A histidine on an exposed helix sits in the middle of this site on Cas2, a bacterial CRISPR-associated protein, with polar and charged residues around it. The binder is a 122-residue nanobody, numbered sequentially rather than by an antibody scheme. All structures and binding effects here are computed, not measured.

Target: MANCYIINYDLRKSRDYDSLYAAIRSYGTYAKILESCWAVVSERSATEIRNHLQTVMDEDDGIFVVKSGGAAAWNNVICKNSWLKDNI

Starting nanobody: QVQLVESGGGSVQPGGSLRLSCVVSGYTFSIQTSGWFRQVPGKGLEWVSGIFASDGAAYYADSVKGRFTISQDNAKNTVYLQMNSLKPEDTAMYYCAALFQDSEYSRGKTYWGKGTQVTVSS

Co-folded model of the target and the binder:
């Protein structure tokens, strides 16, 4: 069963994190909500997603992955409103 | 002590194929995920592909999707990258990496191999 996960991170280094973004996009169903906040739809667990993304992050970077509870509100997000309406 | 050793690199013409191997040894915790990365001199490390150890589900960067296939053989503690339809822009040092986790709530640790060179040129 696929769930929607909200992925939040704090990146500590001034470096190229293109690999992190590529790894998030690899889930196929994804949206960038804010500069450090994405959503993905996946059959993976929150732990598995966190483990995957840690391989493309530095040891001192922060990451928080949480399953969507379905109740949400937003304004001025980067992604389309319809994506969030359909998947969150 | 954890070691990752890559092999299978070499030179091929555009359109050719190579299969990389990464043998993982010396661990006491289970591998959670492993993957392949590449680097061109003077550029940053690029994530190529990852695989979940539990069920072998694979994920790919857009630049290699459809051409590369990651797989694993748990009996041999080996992760593979089958690279087909190789292009000059795939030329890079390829590194394998594996993430180990000793508990669900602790920070995992990623170990890296020393790399194997892939060169695609006419």
């Amino acid at each position: 069963m696929a769930n929607c996960y909200i992925i939040n991170y704090d990146l500590r280094k001034s470096r190229d994190y293109d690999s992190l973004y590529a790894a998030i996009r690899s889930y196929g169903t994804y949206a960038k909500i804010l500069e450090s906040c994405w959503a993905v739809v996946s059959e993976r667990s929150a732990t598995e997603i966190r483990n995957h993304l840690q391989t493309v992050m530095d040891e001192d970077d922060g990451i928080f992955v949480v399953k969507s509870g379905g109740a949400a509100a937003w304004n001025n997000v980067i992604c389309k409103n319809s994506w969030l309406k359909d998947n969150i | 002590q954890v070691q990752l050793v890559e092999s299978g690199g070499g030179s091929v013409q555009p359109g050719g194929s190579l299969r990389l191997s990464c043998v993982v040894s010396g661990y006491t915790f289970s591998i959670q995920t492993s993957g392949w990365f590449r680097q061109v001199p003077g550029k940053g490390l690029e994530w190529v592909s990852g695989i979940f150890a539990s069920d072998g589900a694979a994920y790919y960067a857009d630049s290699v999707k459809g051409r590369f296939t990651i797989s694993q053989d748990n009996a041999k503690n080996t992760v593979y990258l089958q690279m087909n339809s190789l292009k000059p822009e795939d030329t890079a040092m390829y590194y394998c990496a594996a993430l180990f986790q000793d508990s669900e709530y602790s920070r995992g640790k990623t170990y890296w191999g020393k790399g194997t060179q892939v060169t695609v040129s006419s």

At the start, the nanobody's framework W47 lies across target S19, A22, A23, S26, H52 and V56. In CDR2, F52 rests on target R44, E48 and H52, and Y59 on target S26, Y27 and R44. CDR1 meets target N51, and CDR3 extends from there to target E59. Edits are always to the nanobody, and each trial is compared with the baseline, the best design so far.

Trial 1 makes F52V in CDR2 with L99Y, R107Y and G108Q in CDR3. The calculation strongly disfavors it. No reliable pose emerges, so the new contacts are unknown. The edits remove the ring beside target H52 and the arginine bonded to the backbone of target E59, and either loss could matter.

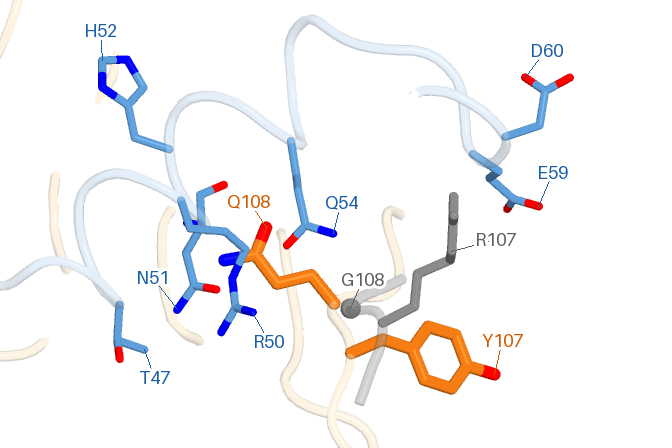
R107Y and G108Q laid onto the earlier pose near target Q54 and E59, with old side chains gray, new ones orange and target residues blue. Throughout, dashed lines are the polar contacts of just the one model drawn; the description keeps to bonds found in a majority of the models.

Trial 2, Q32I in CDR1 with F52P, is strongly disfavored. The complex cannot be placed with confidence. Isoleucine replaces a polar neighbor of target N51, while proline removes the aromatic ring and may distort CDR2.

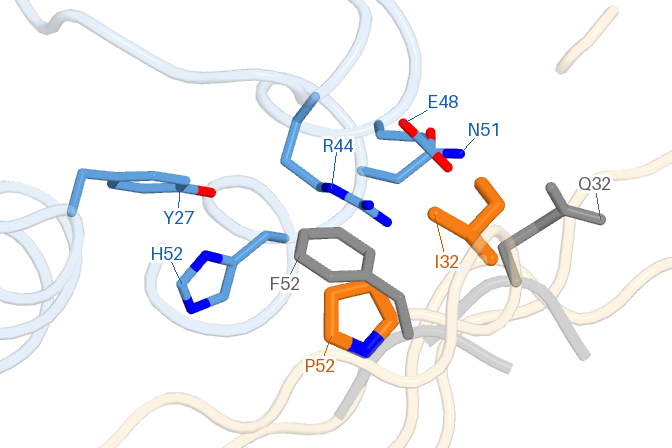
F52P and Q32I laid onto the earlier pose near target R44, E48, N51 and H52.

Trial 3 pairs F52L with Y59F and is heavily disfavored. L52 still meets target R44 and E48 but loses target H52, which F59 now touches. Nanobody T33 shifts from target N51 to T55, and framework D62 gains a salt bridge to target R25. The shifts suggest that leucine fits less well than a flat ring, though the lost tyrosine hydroxyl may also count.

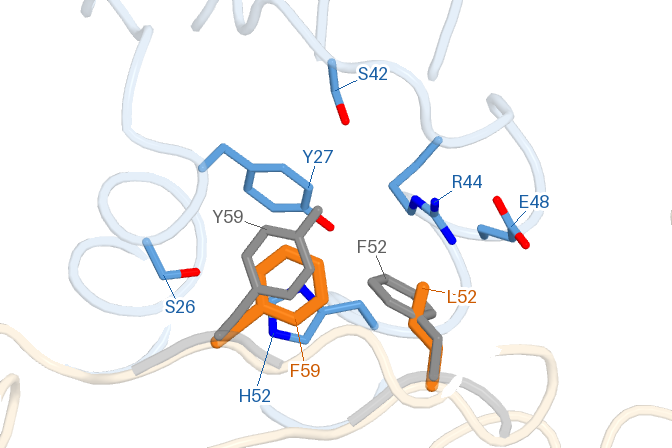
Y59F and F52L with target S26, Y27, R44, E48 and H52.

Trial 4 tries T33E in CDR1 and S54I in CDR2, and the calculation strongly disfavors the pair. No dependable pose results. Isoleucine cannot make the serine's hydrogen bond to target E48, and glutamate brings a charge to a position that rested against neutral target N51.

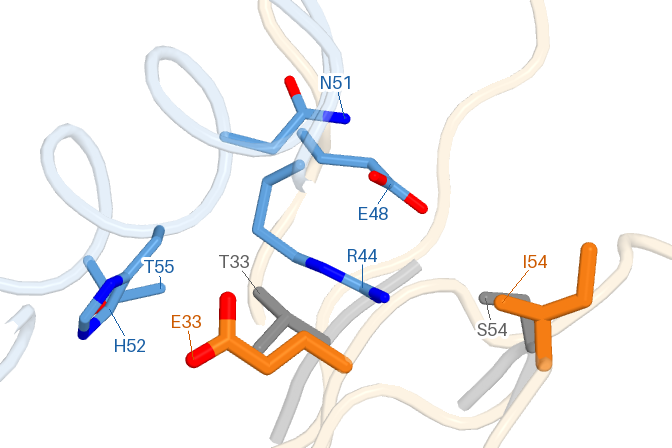
T33E and S54I with target E48, N51 and H52.

Trial 5, with F52L, R107P and T110Q, is also strongly disfavored. Its placement is uncertain. Besides giving up the CDR2 ring, it swaps the arginine at target E59 for a proline that may constrain CDR3. The old T110 only grazed target Q54 and T55.

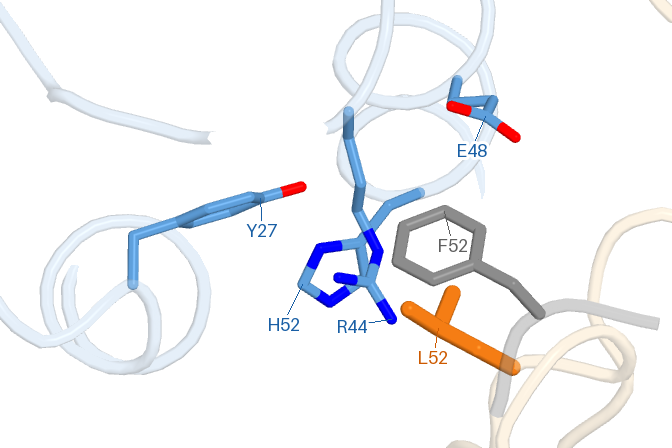
F52L with target Y27, R44, E48 and H52.

Trial 6 combines Y59A and R107Y, which the calculation disfavors by a wide margin. No credible pose forms, even with nanobody F52 intact. Alanine is too short to cover target S26, Y27 and R44, and tyrosine removes a positive charge beside target E59.

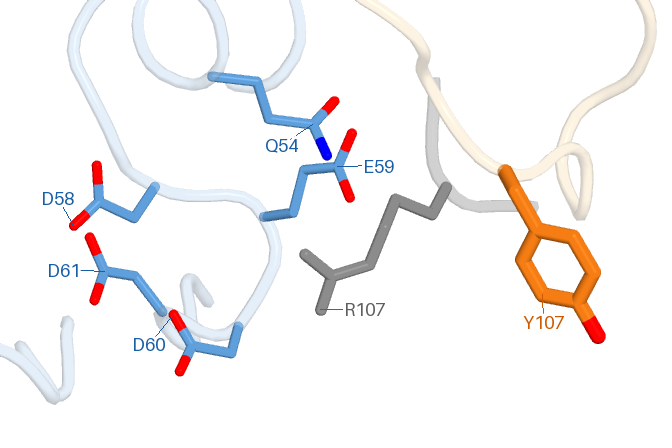
R107Y laid onto the earlier pose near target D58, E59 and D60.

Trial 7 brings F52W, Y59A, G108A and T110R, and is disfavored. W52 keeps the phenylalanine's partners, adds target Y27 and hydrogen-bonds to the backbone of target E48. R110 bonds to the backbone of target T55 and M57 and forms a salt bridge with target D58. However, A59 and A108 only brush the surface, and nanobody L99 loses target T55. The gains may not repay the missing tyrosine. The starting design remains the baseline.

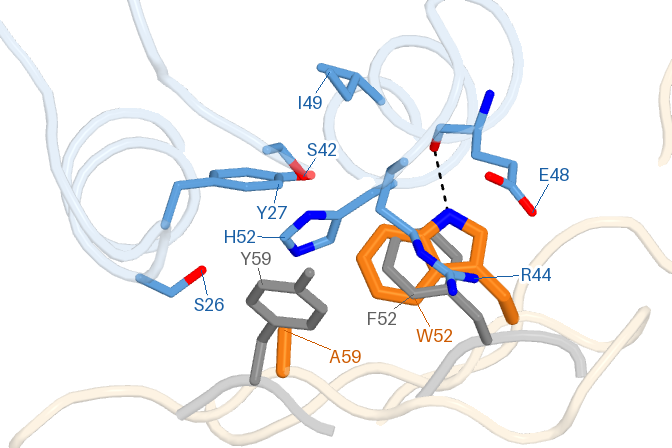
F52W and Y59A with target S26, Y27, R44, E48 and H52.

Trial 8 makes T33Y, L99Q and K109R, and the calculation favors it. Where threonine touched target N51, Y33 lies against target H52 and T55 and hydrogen-bonds to the histidine. Q99 gives up leucine's packing on target Q54 and T55 but bonds to the backbone of target N51. R109 has no lasting contact. Nanobody D62 pairs with target R25, while W47 loses its packing on target S19. Side chains that both pack and hydrogen-bond plausibly suit this polar helix. All three edits enter the baseline.

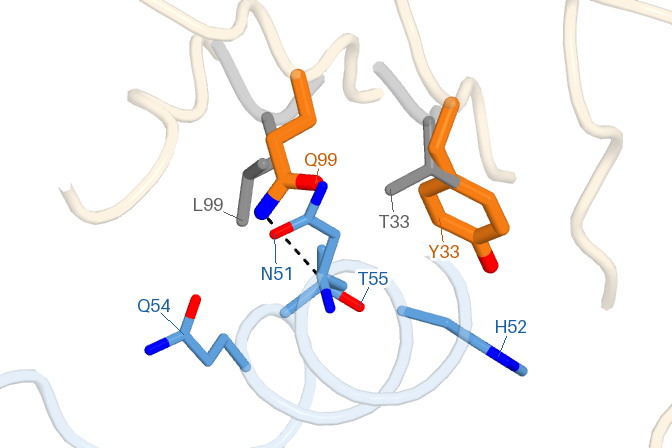
L99Q and T33Y with target N51, H52, Q54 and T55.

Trial 9 changes CDR2 through F52V, S54G and Y59F, and is strongly disfavored. The pose is unresolved. Nanobody S54 only skims the target in this baseline, so likelier costs are the ring at target H52 and the hydrogen bond Y59 now makes to target R44, although glycine could also loosen the loop.

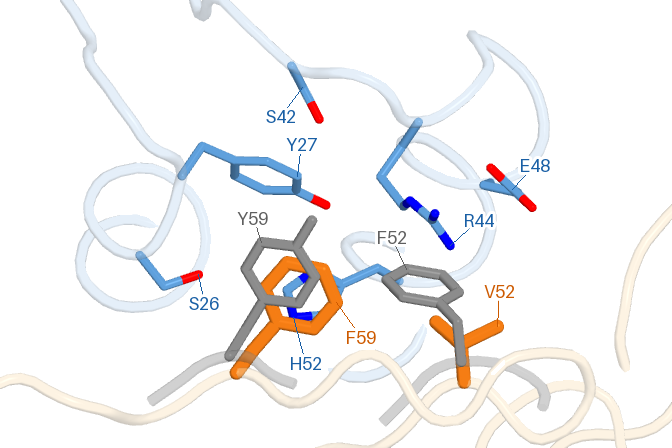
Y59F and F52V with target Y27, R44, E48 and H52.

Trial 10, E104P and T110I in CDR3, is favored. Glutamate scarcely reached target R50, whereas P104 makes a backbone hydrogen bond to it. Isoleucine turns a glancing contact with target T55 into packing, probably helped by its larger nonpolar surface. Either edit could be responsible, and both join the baseline.

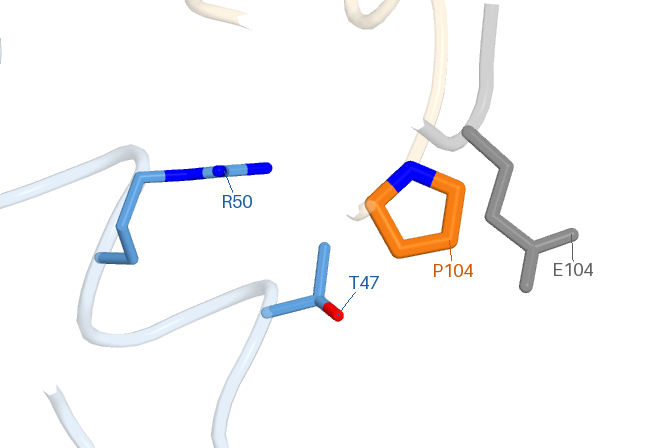
E104P with target T47 and R50.

Trial 11 introduces A53S, Q101N and D102L, and the calculation is essentially indifferent. Position 53 stays clear of the target, N101 loses a faint touch on target R50 and N51, and L102 just grazes target T47 and N51. Nanobody S106 gains a backbone bond to target R50 without evident benefit. The baseline stays.

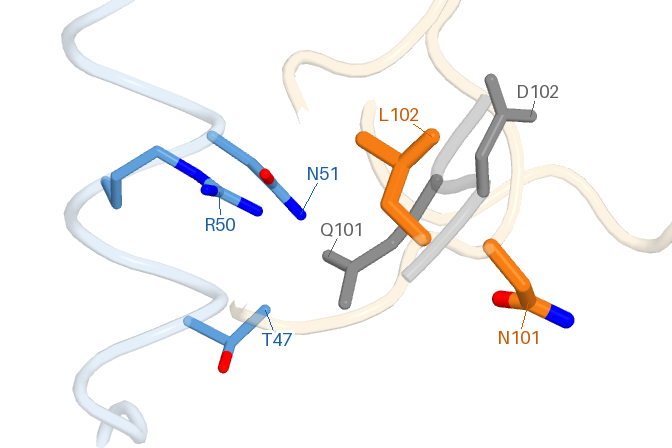
D102L and Q101N with target T47, R50 and N51.

Trial 12, F100G with Q101N, is neither favored nor disfavored. Neither new residue holds a contact. Nanobody D102 gains a salt bridge to target R50 and a hydrogen bond to target N51, and Y59 regains its intermittent bond to target R44, but F52 slips off target H52. These shifts may cancel, and the edits are dropped.

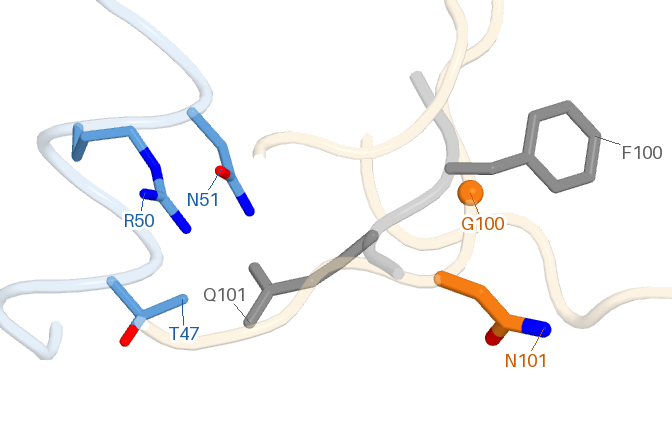
Q101N and F100G with target T47, R50 and N51.

Trial 13 makes Y33D, F52V, P104R and S106Y, and the calculation strongly disfavors it. There is no trustworthy pose. Both of the edited rings lay against target H52, and neither aspartate nor valine offers as broad a face. That seems a likelier cause than the CDR3 edits near target R50, though nothing here separates them.

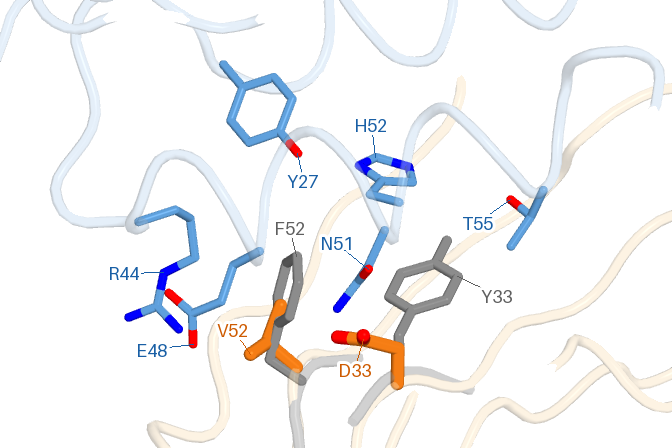
F52V and Y33D laid onto the earlier pose near target E48, H52 and T55.

Trial 14 combines Y33F, D55T, Y59A and P104H, and is heavily disfavored. Docking is again uncertain. Phenylalanine lacks the hydroxyl for bonding to target H52, threonine cannot keep the salt bridge to target R44, and alanine removes the ring beside that same arginine. The losses may compound.

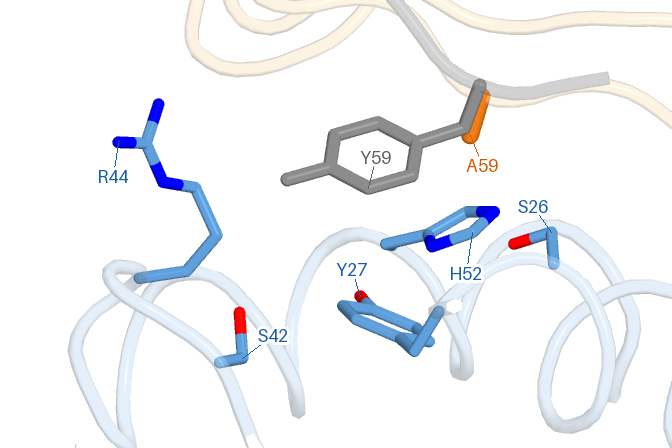
Y59A with target S26, Y27, R44 and H52.

Trial 15, with S34T, Q101N, P104R and G108R, is favored by the calculation. Glycine hardly met target Q54, but R108 hydrogen-bonds to the backbone of target Q54 and M57 and lies against target Q54 and E59. Arginine's reach and charge plausibly suit this acidic helix end. N101 gains a backbone bond to target N51, R104 keeps the one to target R50, and T34 stays off the target.

Elsewhere, nanobody S54 bonds to target E48 again and I110 reaches target Q54, while F37 loses target V56 and R107 no longer packs on target E59. Q101N brought no gain in two earlier combinations, so R108 is the leading explanation, though it is not isolated. All four edits enter the baseline.

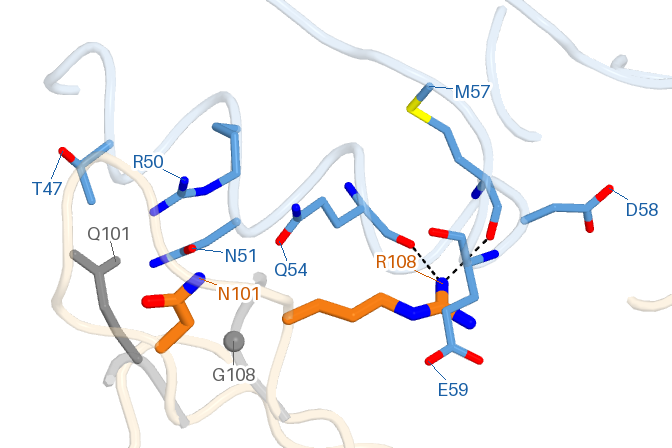
G108R and Q101N with target N51, Q54, M57 and E59.

Trial 16 pairs Y33V with Y59K, and the calculation disfavors it. V33 touches target N51 and H52 but loses target T55 and the hydrogen bond to the histidine. K59 keeps target S26 and Y27 and adds H52, yet leaves target R44, whose like charge may repel it. Framework F37 and W47 recover packing on target V56 and S19, apparently too little to compensate.

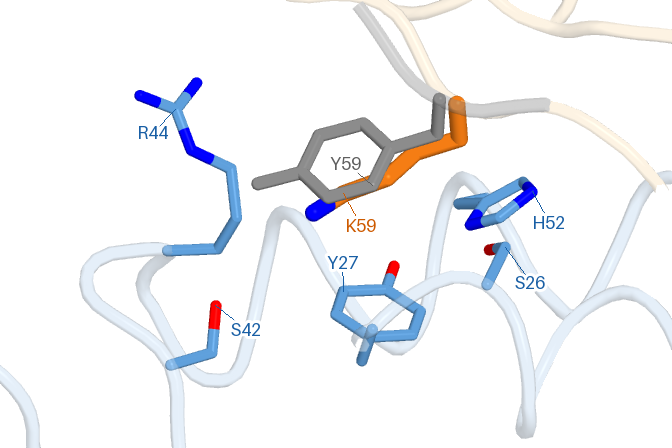
Y59K with target S26, Y27, R44 and H52.

Trial 17 makes F52W, D55P, Y59I and Q99H, and is disfavored. W52 again adds target Y27 and a bond to the backbone of target E48, and H99 preserves glutamine's current contacts with target N51 and Q54. But P55 merely rests on target R44 where aspartate formed a salt bridge, I59 leaves that arginine, and nanobody S54 loses its bond to target E48. The weakened polar network probably outweighs the larger ring.

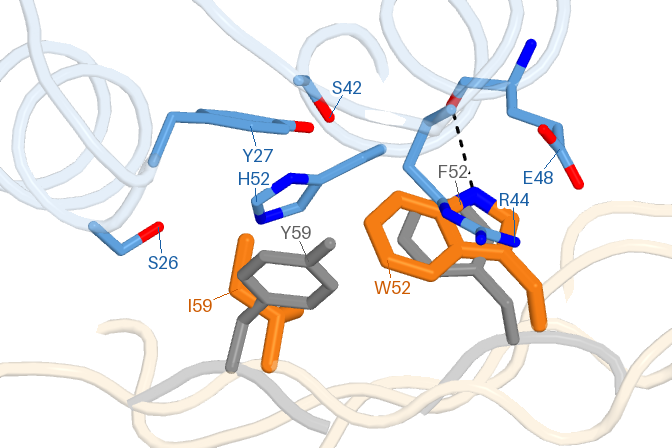
F52W and Y59I with target Y27, R44, E48 and H52.

The best design comes from trial 15 and carries T33Y, S34T, L99Q, Q101N, E104R, G108R, K109R and T110I. The calculation strongly favors it over the start, and its predicted interface is confident.

Final nanobody: QVQLVESGGGSVQPGGSLRLSCVVSGYTFSIQYTGWFRQVPGKGLEWVSGIFASDGAAYYADSVKGRFTISQDNAKNTVYLQMNSLKPEDTAMYYCAAQFNDSRYSRRRIYWGKGTQVTVSS

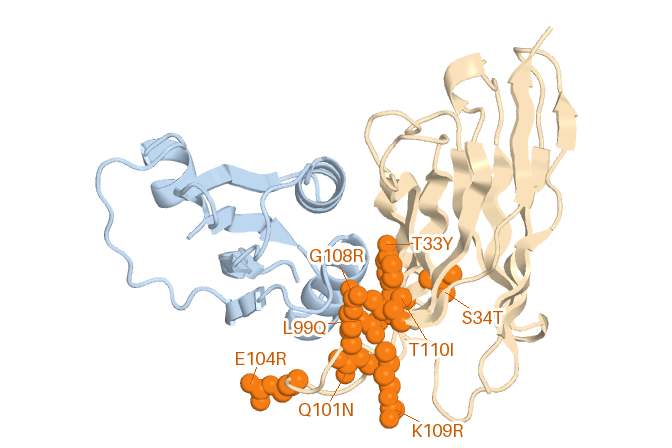
The final complex, with the target pale blue, the nanobody pale orange and side chains that differ from the start as orange spheres.

The predictions favor a binder that surrounds target H52 with aromatic side chains: tyrosine at 33, phenylalanine at 52 and the framework tryptophan at 47, which was never varied. They favor polar partners nearby, with nanobody D55 and Y59 at target R44, S54 at target E48 and D62 at target R25. In CDR3, the preferred combination has glutamine at 99 for target N51 and Q54, arginine at 108 for the helix end, and isoleucine at 110 for target Q54 and T55. Nanobody positions 101, 103 and 104 bond through backbone to target N51 or R50, so loop shape may matter most there.

The changes to avoid are shrinking the rings at 33 or 52, replacing Y59 and removing the charge at 55. Every trial that does so is disfavored, and tryptophan at 52 does not rescue the loss of Y59. Because edits always come in groups, these preferences are inferred from combinations of changes.